# Substitutions in a minibinder against ThiS

The target was the sulfur carrier protein ThiS from Actinomycetota.

Target sequence: MTTCTVNGRDHELERGETVARLLERLGLTGRYALVERNGEPVQRASYPEVELERGDTLIVARPVAGG

Starting minibinder: NVYKIVDEDTGEEEEVDVDALRDYPNAVLIARVDSKGIVRATLTLKGRSPSVVLEQKSAAARKRFVADFAEVAVEMLAQ

Predicted starting complex, target first:
Amino acid sequence: MTTCTVNGRDHELERGETVARLLERLGLTGRYALVERNGEPVQRASYPEVELERGDTLIVARPVAGG
Amino acid sequence: NVYKIVDEDTGEEEEVDVDALRDYPNAVLIARVDSKGIVRATLTLKGRSPSVVLEQKSAAARKRFVADFAEVAVEMLAQ
């Protein structure tokens, strides 16, 4: 079983799963979602190309349009 | 223009350079980080204040994150 964490919770990874696909599966999609992988920001343009690995730790932040 | 990160424990301030804000001289970007590394950033522009919260204990990574947030916030307000 291959897993990563997202915001402190374990999630199983699909084979070859990218950041973009994981966000979609978890309902965290959006043009404005910000992702850090293992403590480093991931460029939004790279989300469809960055493949996740066992043990990756992701922090996903979704800005809110306050005001 | 106010573009800064404030460490709530020490009161130290660090400026953030965000190219996306160059055309918005009235923008105010403030991020506050607490002792646990929780970053709360707000961009105030055009009477609106998009915000974000995340945990990051690395000062360099916090600076990069806040700059990325500001870019996204400007895009959100352009909608």

All structures were generated by a model, and binding effects were predicted by evaluating their interfaces, so neither was measured.

Variant 1. R48F+S51V was predicted to be severely damaging relative to the starting design, which remained the incumbent. Binder R48 had grazed the target's tail at A65, G66 and G67, while S51, on the same binder strand, had formed a backbone hydrogen bond with target V64. The variant could not be placed reliably on the target, leaving no new contacts to explain the loss.

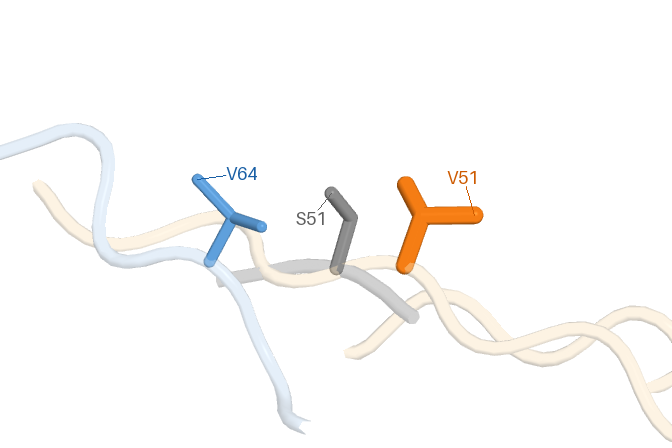
S51V beside target V64, with the old side chain in gray, the new one in orange and the target in blue. Each close-up shows one of several predicted models, with close polar atoms joined by dashes; some don't hold up in repeat predictions, and the text doesn't count them.

Variant 2. K46G+F65L+V72M was predicted to be advantageous and became the incumbent. On the binder helix, M72 kept valine's contacts with target Y32, L34 and R44 and also reached A33, plausibly through its longer, flexible side chain. Binder L65 lay against target E36 and P41, whereas phenylalanine had met L34 and A61. Binder V52 gained target L34, binder L54 shifted from target I59 to L34, and binder A61 gained target P41. Loop position 46 had no lasting contact before or after. Nonpolar repacking may explain the gain, though no substitution was isolated.

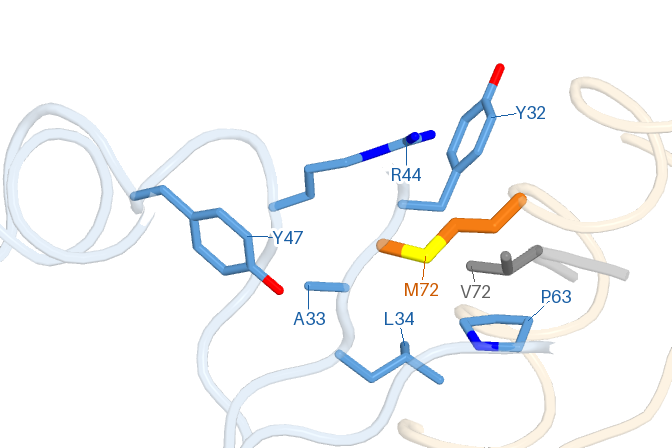
V72M among target Y32, A33, L34 and R44.

Variant 3. P50A+L54I, also predicted to be advantageous, was carried forward. Both new strand residues made only light contact: A50 with target V64 and A65, much like proline, and I54 with target L34 and A61, where leucine had rested more firmly on L34. However, binder S49 gained a backbone hydrogen bond with target G66, and binder M76 reached target V64. Removing proline may have let the strand pair further along the target's tail.

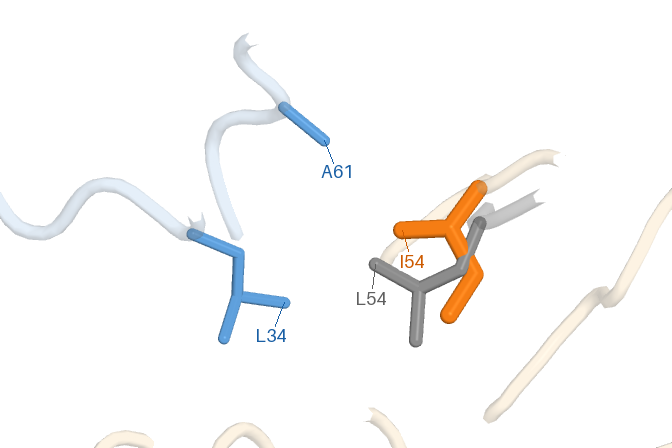
L54I beside target L34 and A61.

Variant 4. The prediction for V53F+Q56R+E71W was severely damaging. Binder Q56, in a loop, had hydrogen-bonded to target E36 and the backbone of G39, whereas binder V53 and E71 had only brushed target A61 and R44, respectively. No dependable complex emerged. Arginine may have fitted glutamine's site poorly despite the nearby negative charge, but the two new aromatic rings could also have interfered.

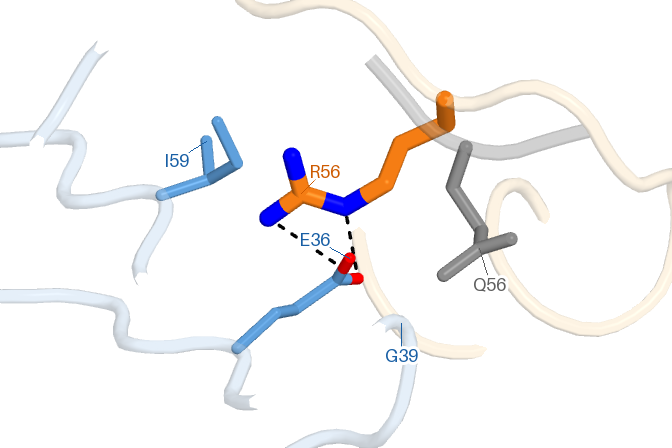
Q56R near target E36, G39 and I59.

Variant 5. S51D+Q56K+A61L was predicted to be strongly damaging. Binder D51 preserved the backbone bond to target V64, and binder L61 still met target P41. K56, however, lost both of glutamine's hydrogen bonds, while binder V52 lost target A61 and binder M76 lost target V64. A new salt bridge from binder K57 to target E36 apparently did not compensate.

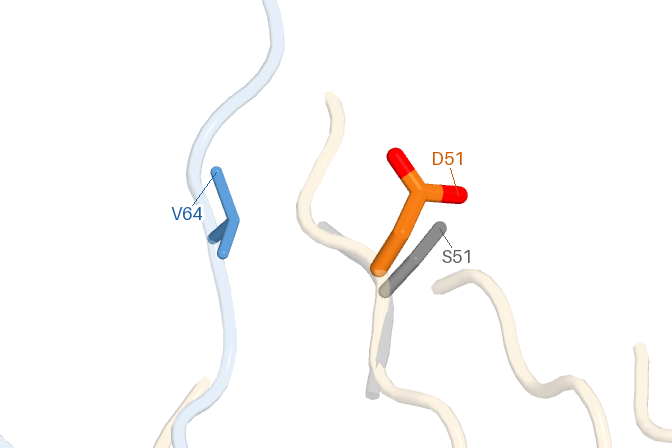
S51D beside target V64.

Variant 6. S49E+S51I was predicted to be advantageous, and both substitutions entered the incumbent. These strand positions kept their backbone hydrogen bonds to target G66 and V64, respectively. The new contacts arose further along, where binder I54 settled against target E36, I59 and A61. Isoleucine favors extended backbones, so I51 might have helped seat the strand, but its effect could not be separated from that of E49.

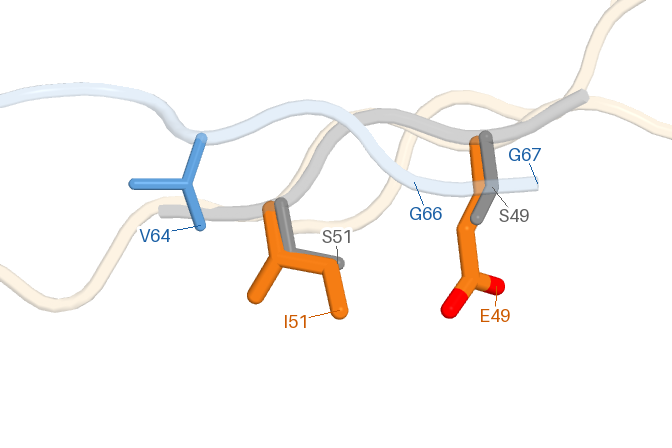
S49E+S51I alongside target V64, G66 and G67.

Variant 7. Q56Y+F69V+E75S came out as severely damaging in the prediction. It replaced the binder glutamine bonded to target E36 and G39, the ring resting on target P63, and the glutamate that hydrogen-bonded to target Y32 and formed a salt bridge with R44. The model found no convincing placement, and any of these losses could have contributed.

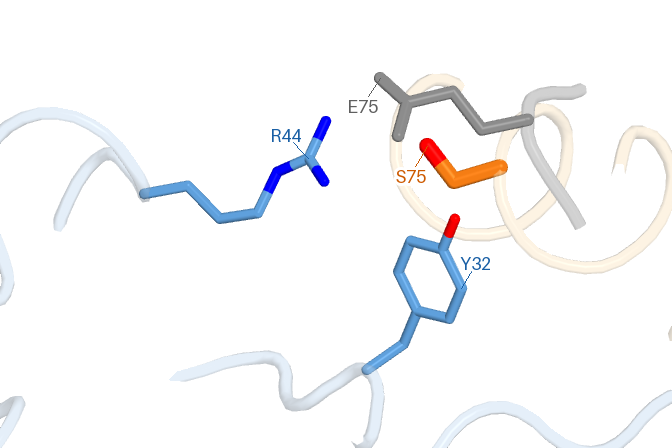
E75S near target Y32 and R44, with the variant superimposed on the incumbent's pose.

Variant 8. D17E+A78L was predicted to be damaging. Neither binder position, 17 in a loop or 78 near the helix end, held a persistent target contact before or after. Binder I54 lost its packing against target L34, but the contacts did not reveal how these substitutions would cause that.

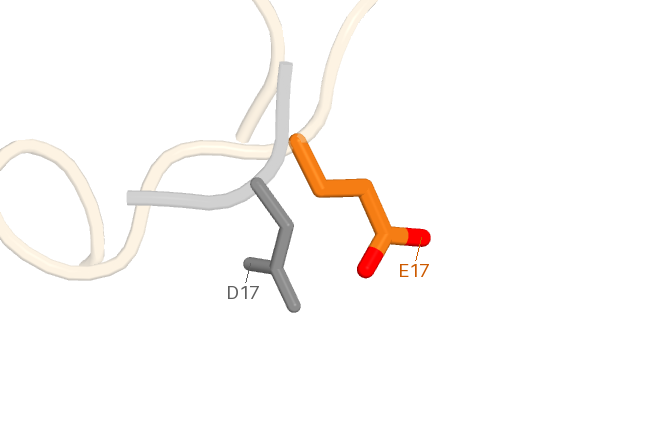
D17E, with no target residue close enough to draw.

Variant 9. For E55S+E75K, the predicted effect was heavily damaging. The binder adopted a different pose, in which S55 hydrogen-bonded to target R9 and the backbone of N7; E55 had only skimmed target E36 and I59. Binder K75 lost glutamate's interactions with target Y32 and R44. Placing a positive charge near that arginine plausibly disfavored the earlier arrangement.

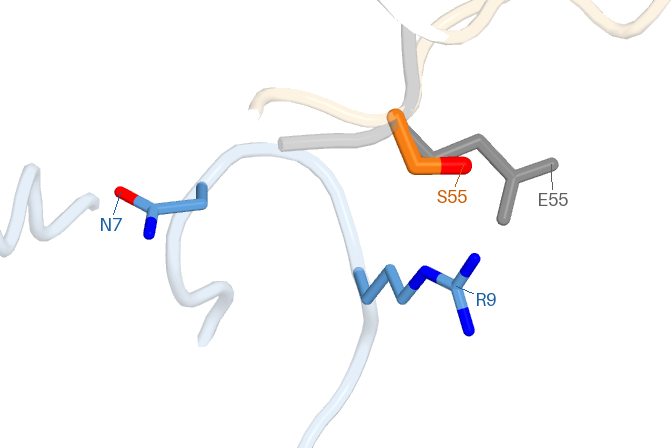
E55S near target N7 and R9, with the old binder superimposed on the new pose.

Variant 10. E49S+Q56A+M72I was predicted to be severely damaging. Binder S49 retained the backbone bond to target G66, and I72 kept target Y32, L34 and R44 while exchanging A33 for P63. Binder A56 could not supply glutamine's hydrogen bonds and scarcely reached target E36. The strand also loosened, with binder V52 and I54 both losing target L34, and V52 losing target A61. Removal of the glutamine amide was a plausible but unisolated cause.

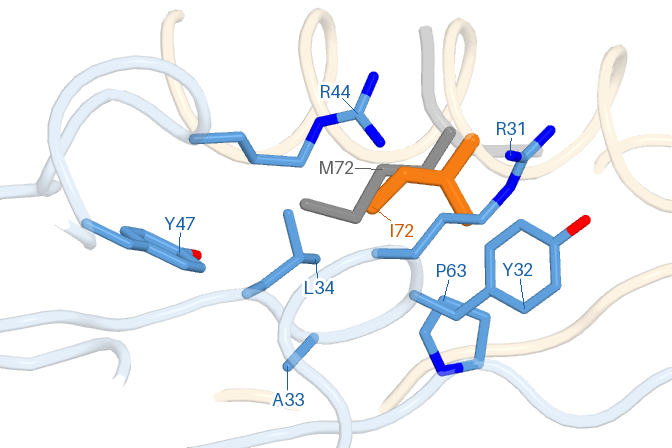
M72I among target Y32, A33, L34, R44 and P63.

Variant 11. Q56H+M72D was likewise predicted to be strongly damaging, and gave no trustworthy complex. Aspartate put a short, charged side chain where methionine had covered target Y32, A33, L34 and R44, probably a costly burial even beside arginine. Histidine may also have failed to reproduce glutamine's bonds to target E36 and G39.

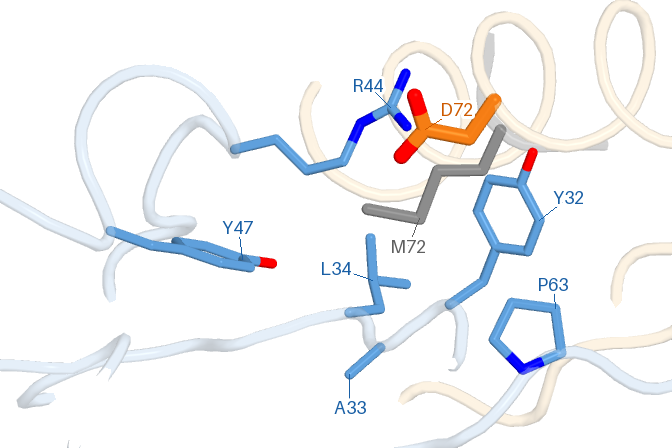
M72D among target Y32, A33, L34 and R44, with the variant overlaid on the incumbent's pose.

Variant 12. A severely damaging effect was predicted for I54Y+M76Y. Binder I54 had nestled among target L34, E36, I59 and A61, whereas Y54 met target N7 instead. Binder Y76 kept target P63 but traded Y32, V64 and A65 for L34 and R44. Binder V52 also lost target L34 and P63, and binder E75 lost its hydrogen bond to target Y32. One or both rings may have been too bulky for the original fit.

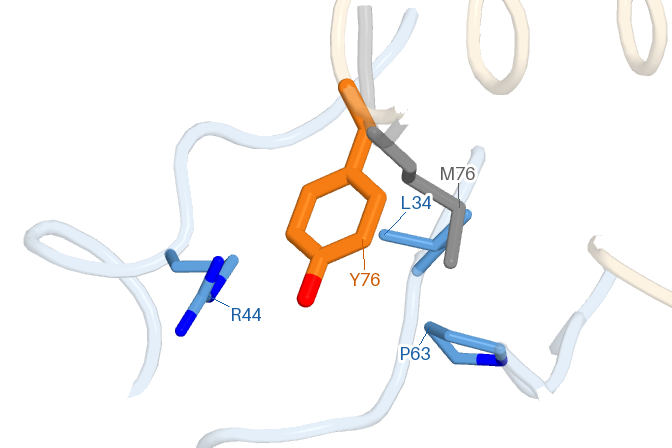
M76Y near target L34, R44 and P63, with the old binder overlaid on the new pose.

Variant 13. L65F+D68F+M72T was predicted to be tolerated, with essentially no change, so the incumbent stayed. Binder D68 had lightly touched target L34, P41 and V42, while F68 packed against L34, P41 and R44. Binder A61 and R64 also gained contacts with target G39. Conversely, F65 lost target P41, T72 lost target A33, and binder V52 and I54 lost target L34. The gains and losses appeared to cancel.

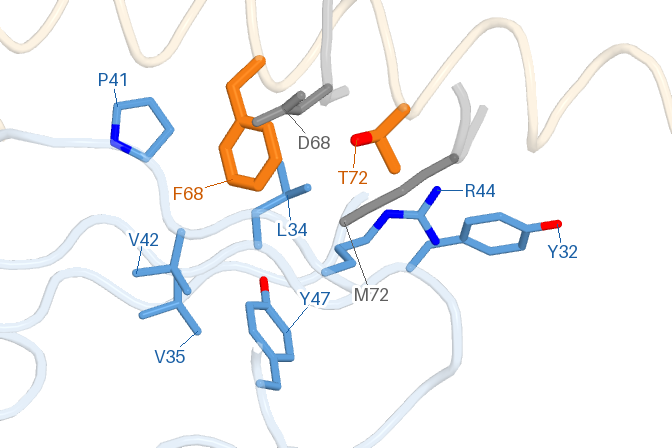
D68F+M72T among target Y32, L34, P41 and R44.

Variant 14. I51V+F69K was predicted to be severely damaging, with no reliable bound arrangement. Binder I51 had bonded to target V64 through its backbone, which valine could in principle also do. Suspicion therefore fell more on F69K, which replaced the ring against target P63 with a charged chain, although valine at 51 had also appeared in the damaging variant 1.

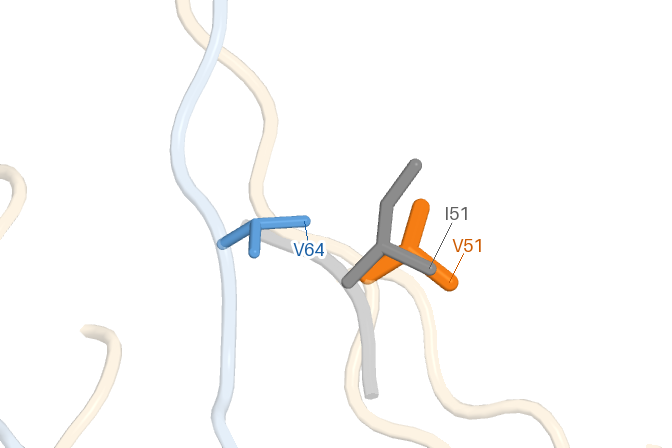
I51V beside target V64, with the variant placed on the incumbent's pose.

Variant 15. The model predicted L77K+Q79K to be strongly damaging and could not settle on a complex. At the binder's C-terminal end, L77 and Q79 had made only glancing contact with target A65 and Y32, respectively. Such light contacts did not explain so large an effect.

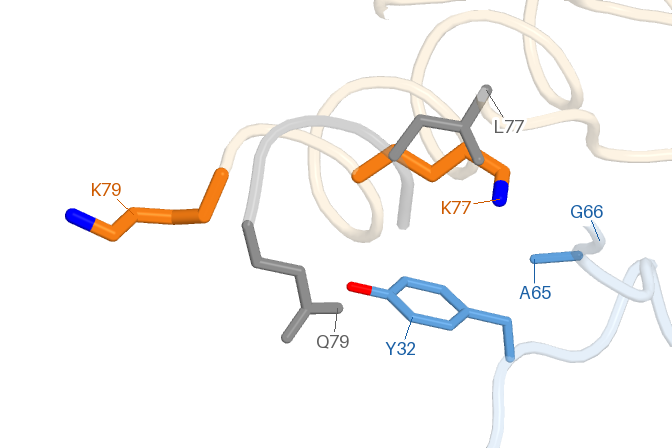
L77K+Q79K near target Y32, A65 and G66, with the variant superimposed on the incumbent's pose.

Variant 16. D9E+D17E+R64Q was predicted to be heavily damaging. Binder loop positions 9 and 17 remained without stable target contacts. On the helix, neutral Q64 lay against target P41 but gave up arginine's salt bridge to target E40. Binder I54 lost target E36, I59 and A61, while binder F69 gained target L34. The missing charge pair was a reasonable explanation, though D17E had also been part of the damaging variant 8.

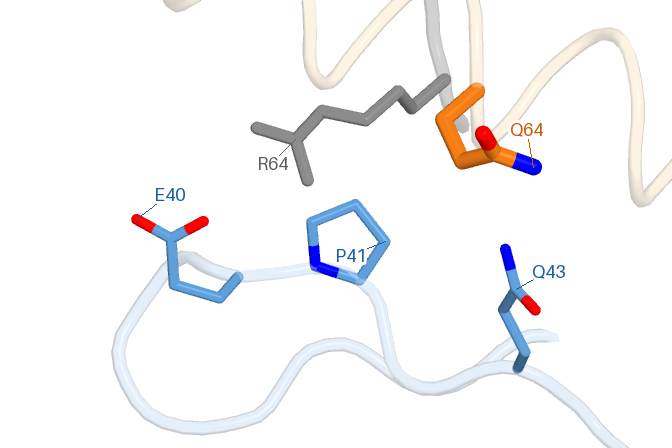
R64Q near target E40, P41 and Q43.

Variant 17. R48K+I54V+E75R was predicted to be severely damaging and yielded no credible placement. Binder R48 had only grazed target A65 and G66. Valine shortened the side chain that had fitted among target L34, E36, I59 and A61, and R75 reversed the charge facing target R44. Weaker packing and electrostatic repulsion may both have contributed.

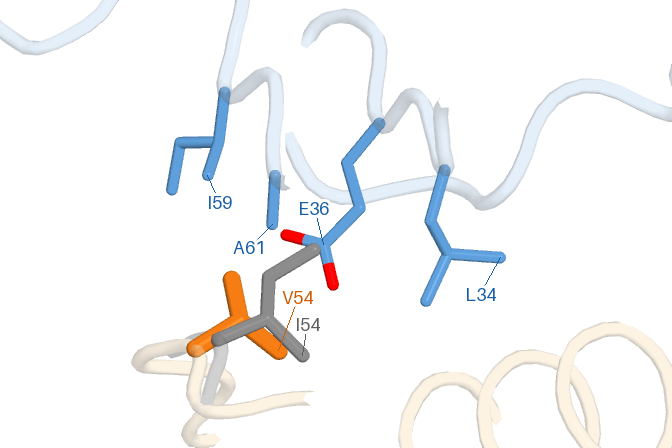
I54V among target L34, E36, I59 and A61, with the variant overlaid on the incumbent's pose.

The best design overall was variant 6, carrying K46G+S49E+P50A+S51I+L54I+F65L+V72M. Together these substitutions were predicted to be strongly advantageous over the start, and the interface was modelled with confidence.

Final minibinder: NVYKIVDEDTGEEEEVDVDALRDYPNAVLIARVDSKGIVRATLTLGGREAIVVIEQKSAAARKRLVADFAEMAVEMLAQ

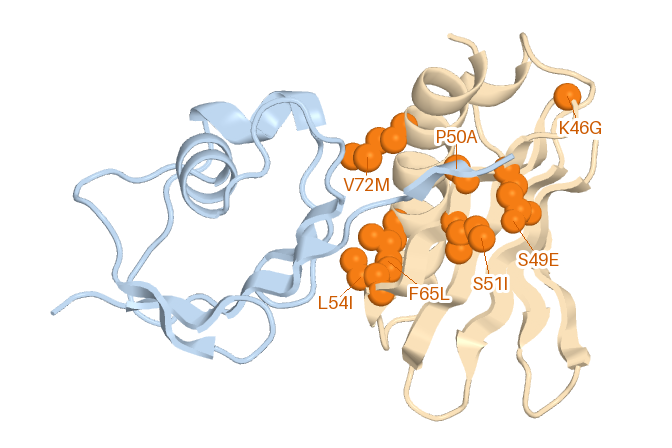
The whole final complex, with the target in pale blue, the binder in pale orange and side chains that differ from the start as orange spheres.

The predictions favored a binder that paired a strand with the target's tail and covered the largely nonpolar surface around target L34 and P63. Because substitutions always came in groups, the preferences of individual positions remained inferences. Binder positions 49 and 51 bonded through their backbones to target G66 and V64, and did best as glutamate and isoleucine, with alanine replacing the proline between them. Binder V52 and I54 supplied compact aliphatic packing against target L34 and A61. On the helix, the favored side chains were hydrophobic: binder A61 and L65 near target P41, aromatic F69 on target P63, and flexible M72 and M76 around target Y32. Threonine at 72 was tolerated alongside phenylalanines at 65 and 68.

Around that core, the predictions favored three polar anchors: the amide of binder Q56 for target E36 and G39, positive binder R64 for target E40, and negative binder E75 for target R44 and Y32. Every variant that replaced one of these was predicted to be severely damaging. The predictions also argued against charge at binder positions 69 and 72, the pair of tyrosines at 54 and 76, and the pair of lysines at 77 and 79.